User: What surface of the target does this minibinder cover?

Model: It lies across the strands and adjoining loops of a DUF3568 family protein from Myxococcota, where nonpolar and charged side chains sit close together. The structures and binding effects described here are all computed, and would need experiments to confirm them.

User: The target sequence is: MKRLSLAVAVTIGLGATAPAPAGAKSDKTVVYAVEKVFPAAVRFLRVDEGVKITEKDADAGYVMFELAQDGKTFPGALELVVAESSGRPAVKLVLRIEDRPSYVETAMLERLERKLRAELGSEPPPVKKTEPREEKPPQPTPPTR

The starting binder is: NLEGMTAFQLMVALLRLIHRALRNRSGSEAGRRYRRVAREALEEKRAANDRPEEERARTYARLIRELAREERRARRASQ

In silico complex, binder last:
Amino acid sequence: MKRLSLAVAVTIGLGATAPAPAGAKSDKTVVYAVEKVFPAAVRFLRVDEGVKITEKDADAGYVMFELAQDGKTFPGALELVVAESSGRPAVKLVLRIEDRPSYVETAMLERLERKLRAELGSEPPPVKKTEPREEKPPQPTPPTR
Amino acid sequence: NLEGMTAFQLMVALLRLIHRALRNRSGSEAGRRYRRVAREALEEKRAANDRPEEERARTYARLIRELAREERRARRASQ
Repeated sequence: MKRLSLAVAVTIGLGATAPAPAGAKSDKTVVYAVEKVFPAAVRFLRVDEGVKITEKDADAGYVMFELAQDGKTFPGALELVVAESSGRPAVKLVLRIEDRPSYVETAMLERLERKLRAELGSEPPPVKKTEPREEKPPQPTPPTR
Repeated sequence: NLEGMTAFQLMVALLRLIHRALRNRSGSEAGRRYRRVAREALEEKRAANDRPEEERARTYARLIRELAREERRARRASQ
């Protein structure tokens, strides 16, 4: 009757190299008071990252800067959004840099978080309404070298 | 003239307008309204932070127009 061509199910190959760096948002929450975070973030940008700060306003919760890379200038904005985490003062850090891939933003946020921890100390423990007494599971992580 | 601006450019323009409004020192009723509208715009901008780029751009553009309007009103009241 009719010949049957084998219908090849075309599986969309997402064989791209990036296993989802785009899944990371360019924001991060840190458990410190905004009054401590803002000056530390300004120092981090100016001193550690070496970017030029062009504008800042603690009340509006932003710092604007210019990132110089490869002979070009990329404008950036860091927002400090007042938040709360389990009864503790917190800040949601939102970073955008124009015309740069998101991994540049997330890497800078990770460096900022490390700097905040170094300057401001360990984050305070959460304030829980009940104490489940469940420590983290035993460390099951196999070594990866 | 907001046409053709990216969401990033609109965000920067909006934050600058908010900043300018919050630094306004007018004691008039128009000045107090201008600062209140700026604080509300900041909250709306922040609520939009996790939305898709097109939605963020529309929100930023609307807030920019609202703030520009309040700025002109406050400026006239201070003359």

What happens with the binder edits R16K and R23S?

Model: In helix 1, R16 forms a salt bridge with target E55, while R23 has no lasting target contact. The variant is a poorer predicted binder, so the start remains the running best. K16 keeps the bridge, but the pose shifts: binder H19 stops packing against target Y62, and binder R46 loses its hydrogen bonds to the target backbone. Neither edit can be blamed alone.

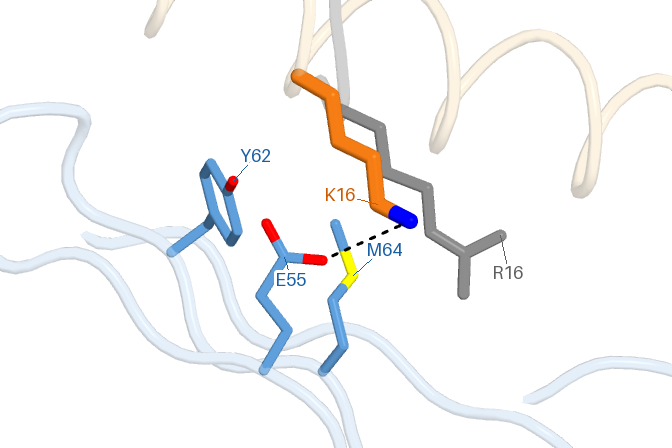
R16K near target E55, Y62 and M64, with the old side chain gray, the new one orange and target residues blue. Throughout, dashed lines are the polar contacts of just the one model drawn; a bond that most other predictions lack is treated as absent in the text.

User: What about F8Y with R16F?

Model: F8, in helix 1, rests against target P75, G76, R96 and E98, and R16 pairs with target E55. Predicted affinity decreases sharply, and both edits are dropped. No reliable pose emerges. An added hydroxyl at a packed site or the missing positive charge could be responsible.

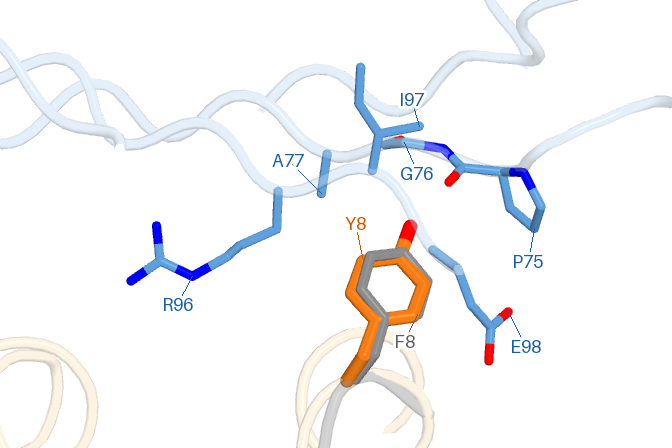
F8Y overlaid on the earlier pose, with target P75, G76, A77, R96, I97 and E98.

User: And R46Q?

Model: From helix 2, R46 hydrogen-bonds to the backbone of target A60 and L80, bridges to target E79 and lies against target V81. The edit is a predicted gain and becomes the running best. Q46 retains only the V81 contact, so the contacts do not explain the improvement.

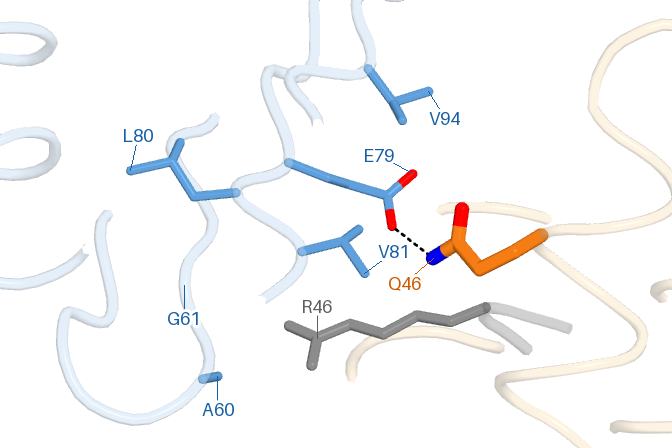
R46Q with target A60, G61, E79, L80, V81 and V94.

User: What does K45S do?

Model: K45, also in helix 2, forms a salt bridge with target E79. Predicted affinity increases, and the edit is carried forward. S45 has no stable target contact, but binder N49 gains a hydrogen bond to target R96, while binder H19 loses its packing against target Y62. The smaller side chain may let its neighbors settle differently.

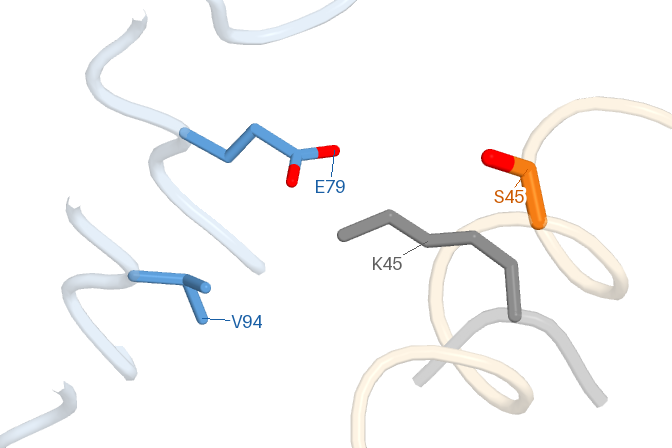
K45S with target E79 and V94.

User: How does L15Q fare?

Model: L15, in helix 1, sits against target Y62 and M64. This is a large predicted loss, so leucine stays. The variant cannot be placed with confidence. A polar amide probably suits those aromatic and methionine side chains poorly.

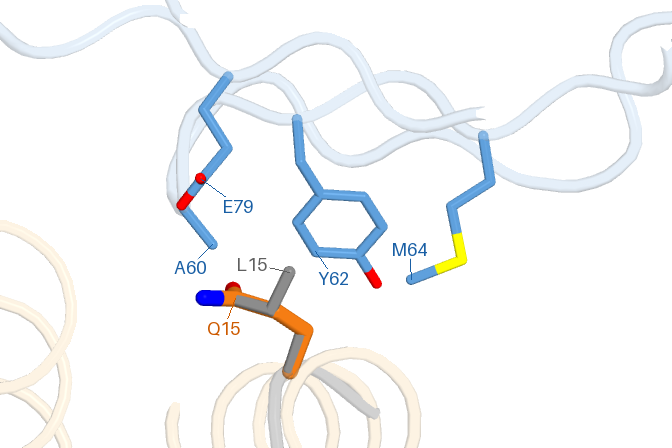
L15Q overlaid on the earlier pose, with target A60, Y62, M64 and E79.

User: And L22F with R72E?

Model: L22, in helix 1, touches target A60, while R72, in helix 3, has no persistent target contact. The variant is a much poorer predicted binder and is set aside. Neither new residue engages the target, and binder R16 stops packing against target E55. The ring's bulk or the charge reversal could be the cause.

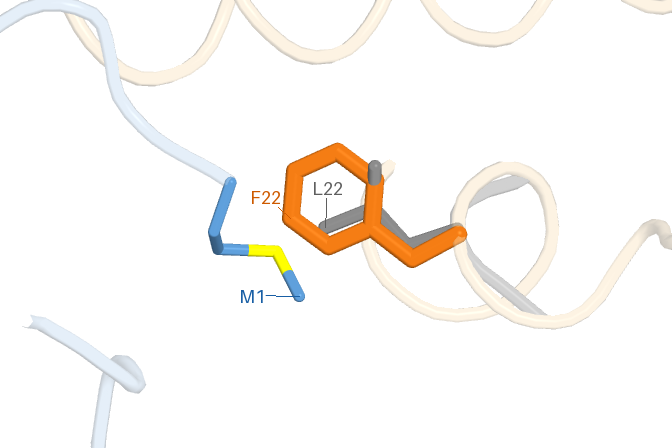
L22F with target M1, the old binder overlaid on the new pose.

User: What about M11K with Y34F?

Model: M11, in helix 1, leans against target R96, and Y34, in helix 2, makes no lasting target contact. Together the edits bring a predicted gain and join the running best. K11 forms a salt bridge with target E79, which binder L15 now touches too. F34 stays off the interface, and binder N49 loses its bond to target R96. The new charge pair is a plausible reason, though Y34F may contribute.

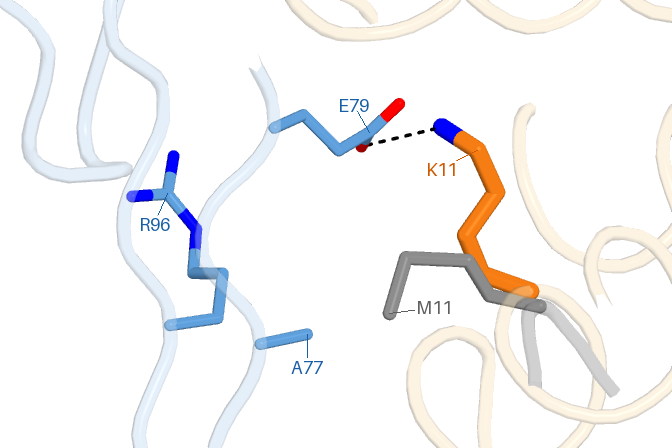
M11K with target A77, E79 and R96.

User: What happens with L15F?

Model: L15 now contacts target Y62, M64 and E79. Predicted affinity is about the same, so leucine stays. F15 touches the same residues, and binder N49 gains a hydrogen bond to target E79. The site seems to accept a larger hydrophobic group without rewarding it.

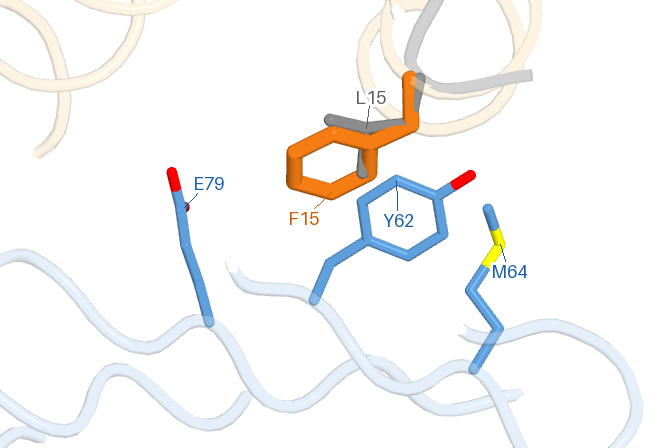
L15F with target Y62, M64 and E79.

User: And R39H?

Model: R39, in helix 2, forms a salt bridge with D59 in a target loop. There is no clear predicted gain or loss, and the running best stands. H39 makes no regular target contact, suggesting that the bridge adds little.

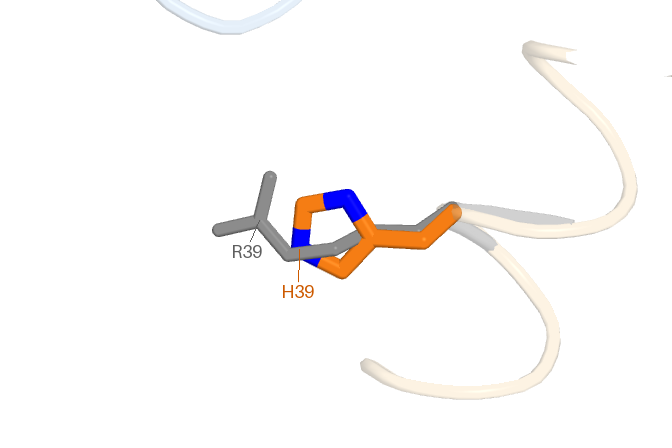
R39H, the old binder overlaid on the new pose, with no target residue near enough to draw.

User: What does F8Y do alone?

Model: F8 is nestled against target P75, G76, A77, R96 and E98. The predicted loss is large, and phenylalanine stays. Y8 hydrogen-bonds to the backbone of target P75 but packs only against R96 and E98. Binder L15 and R39 also lose their contacts with target E79 and D59, respectively. Accommodating the hydroxyl probably unseats the ring, which may also help explain the result of F8Y with R16F.

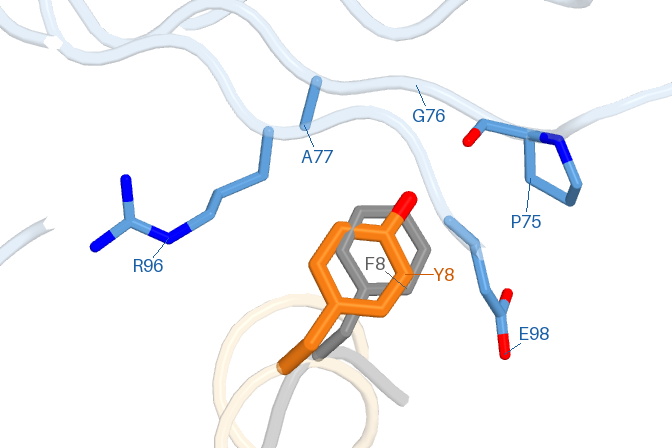
F8Y with target P75, G76, A77, R96 and E98.

User: How about I18V?

Model: I18, in helix 1, only grazes target A60. Predicted affinity is essentially unchanged, and the edit is not kept. V18 grazes the same residue, although binder R39 loses its bridge to target D59. So marginal a contact probably makes the shortening unimportant.

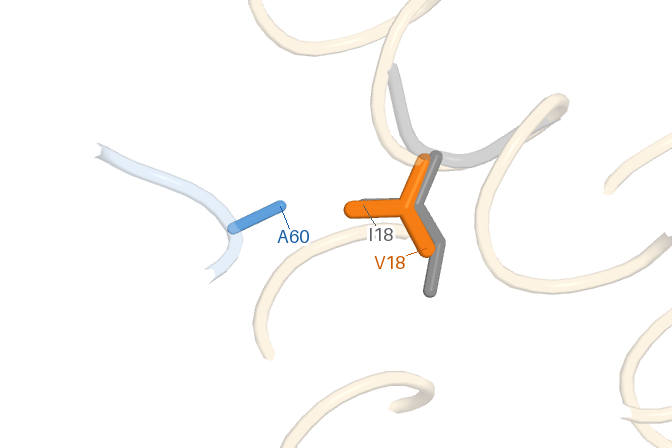
I18V with target A60.

User: And L22P?

Model: L22 rests against target A60. The variant is a comparable predicted binder, leaving the running best in place. P22 loses that contact, and binder L15 and R39 part from target E79 and D59. Proline usually disturbs helices, and the contacts do not explain its tolerance here, but the leucine's packing appears dispensable.

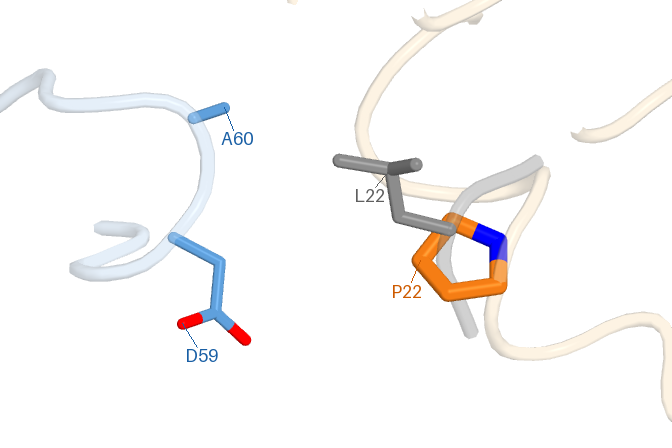
L22P with target D59 and A60.

User: What about D50N?

Model: D50, in a binder loop, bridges to target K92 but sits near the like charge of target D27. Predicted affinity holds level, so aspartate stays. N50 merely brushes target K25, D27 and K92. Removing an attraction and a repulsion together may cancel out.

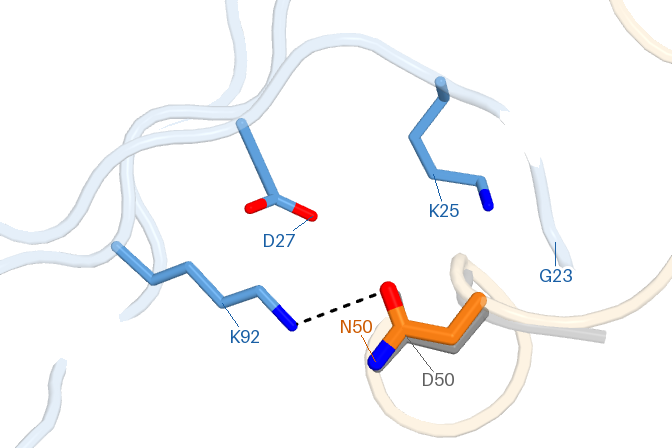
D50N with target G23, K25, D27 and K92.

User: What does R16K do alone?

Model: R16 lies against target E55 and forms a salt bridge with it. Predicted affinity hardly moves, and arginine is retained. K16 packs against target E55 and M64 without the bridge. The earlier loss might therefore reflect R23S, although the surrounding binder has changed since then.

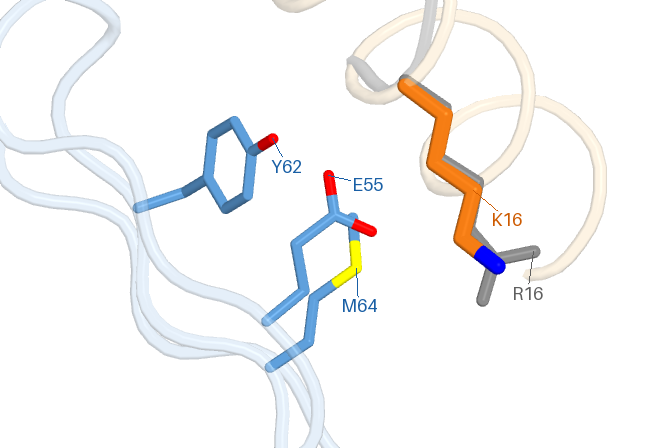
R16K with target E55, Y62 and M64.

User: And K11R with L15A?

Model: K11 pairs with target E79, and L15 covers target Y62, M64 and E79. Predicted affinity decreases greatly, so neither edit is kept. There is no dependable pose to inspect. Alanine may be too small to cover the hydrophobic patch, but the effect of K11R cannot be separated out.

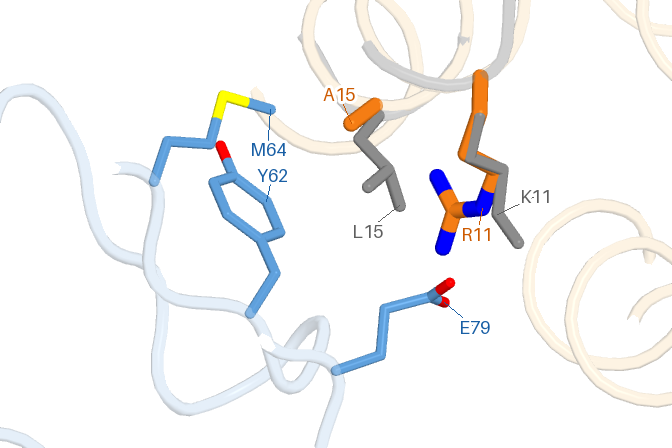
L15A and K11R overlaid on the earlier pose, with target Y62, M64 and E79.

User: How do R16Y and L42E fare?

Model: R16 pairs with target E55, and L42, in helix 2, touches target A60. This variant is a far poorer predicted binder and is discarded. Its placement is uncertain. Tyrosine removes a positive charge and glutamate adds a negative one near an acidic stretch of the target, so either could hurt.

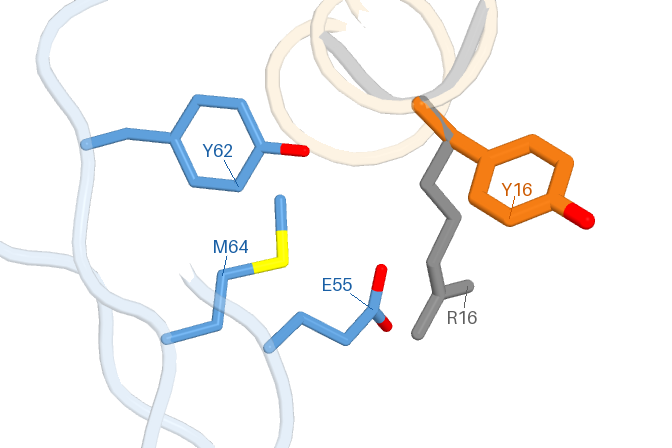
R16Y overlaid on the earlier pose, with target E55, Y62 and M64.

User: What about L15E?

Model: L15 sits against target Y62, M64 and E79. The result is a large predicted loss, and the running best is unchanged. No trustworthy pose is found. Glutamate would probably bury a charge against nonpolar side chains while repelling target E79.

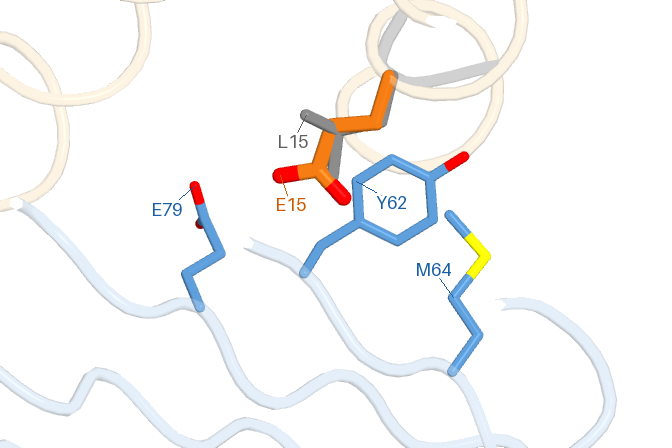
L15E overlaid on the earlier pose, with target Y62, M64 and E79.

User: Which design is best overall?

Model: The one carrying R46Q, K45S, M11K and Y34F. It is a far better predicted binder than the start, with a confidently modelled interface.

Its sequence is: NLEGMTAFQLKVALLRLIHRALRNRSGSEAGRRFRRVAREALEESQAANDRPEEERARTYARLIRELAREERRARRASQ

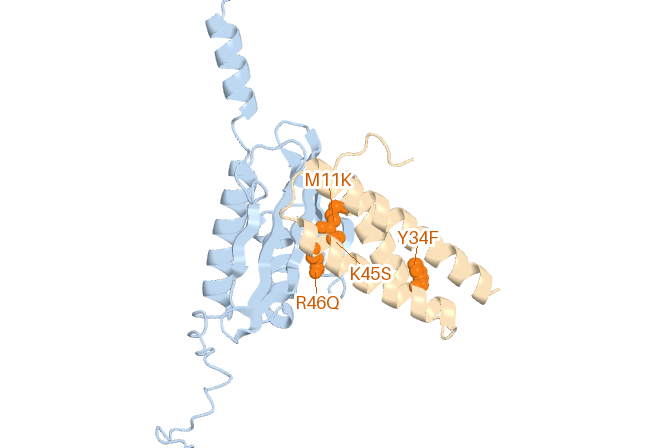
The final complex, with the target pale blue, the binder pale orange and side chains that differ from the start as orange spheres.

User: What does this target want from a binder?

Model: The predictions favor hydrophobic anchors on binder helix 1: phenylalanine at position 8 against target P75, G76, A77, R96 and E98, and leucine or phenylalanine at 15 over target Y62 and M64. Binder V12 adds packing against target M64, and binder H19 hydrogen-bonds to target D57, though neither is varied.

Around these anchors, they favor positive side chains facing target acids: lysine at 11 by E79, whose gain comes together with Y34F, and arginine or lysine at 16 by E55. On helix 2, however, they prefer the smaller, neutral S45 and Q46, and the salt bridges from binder R39 and D50 appear optional.

The clearest things to avoid are tyrosine at 8 and a polar or acidic side chain at 15. Alanine at 15, aromatics at 16 or 22, and glutamate at 42 are also suspect, but their predicted losses come only from paired edits.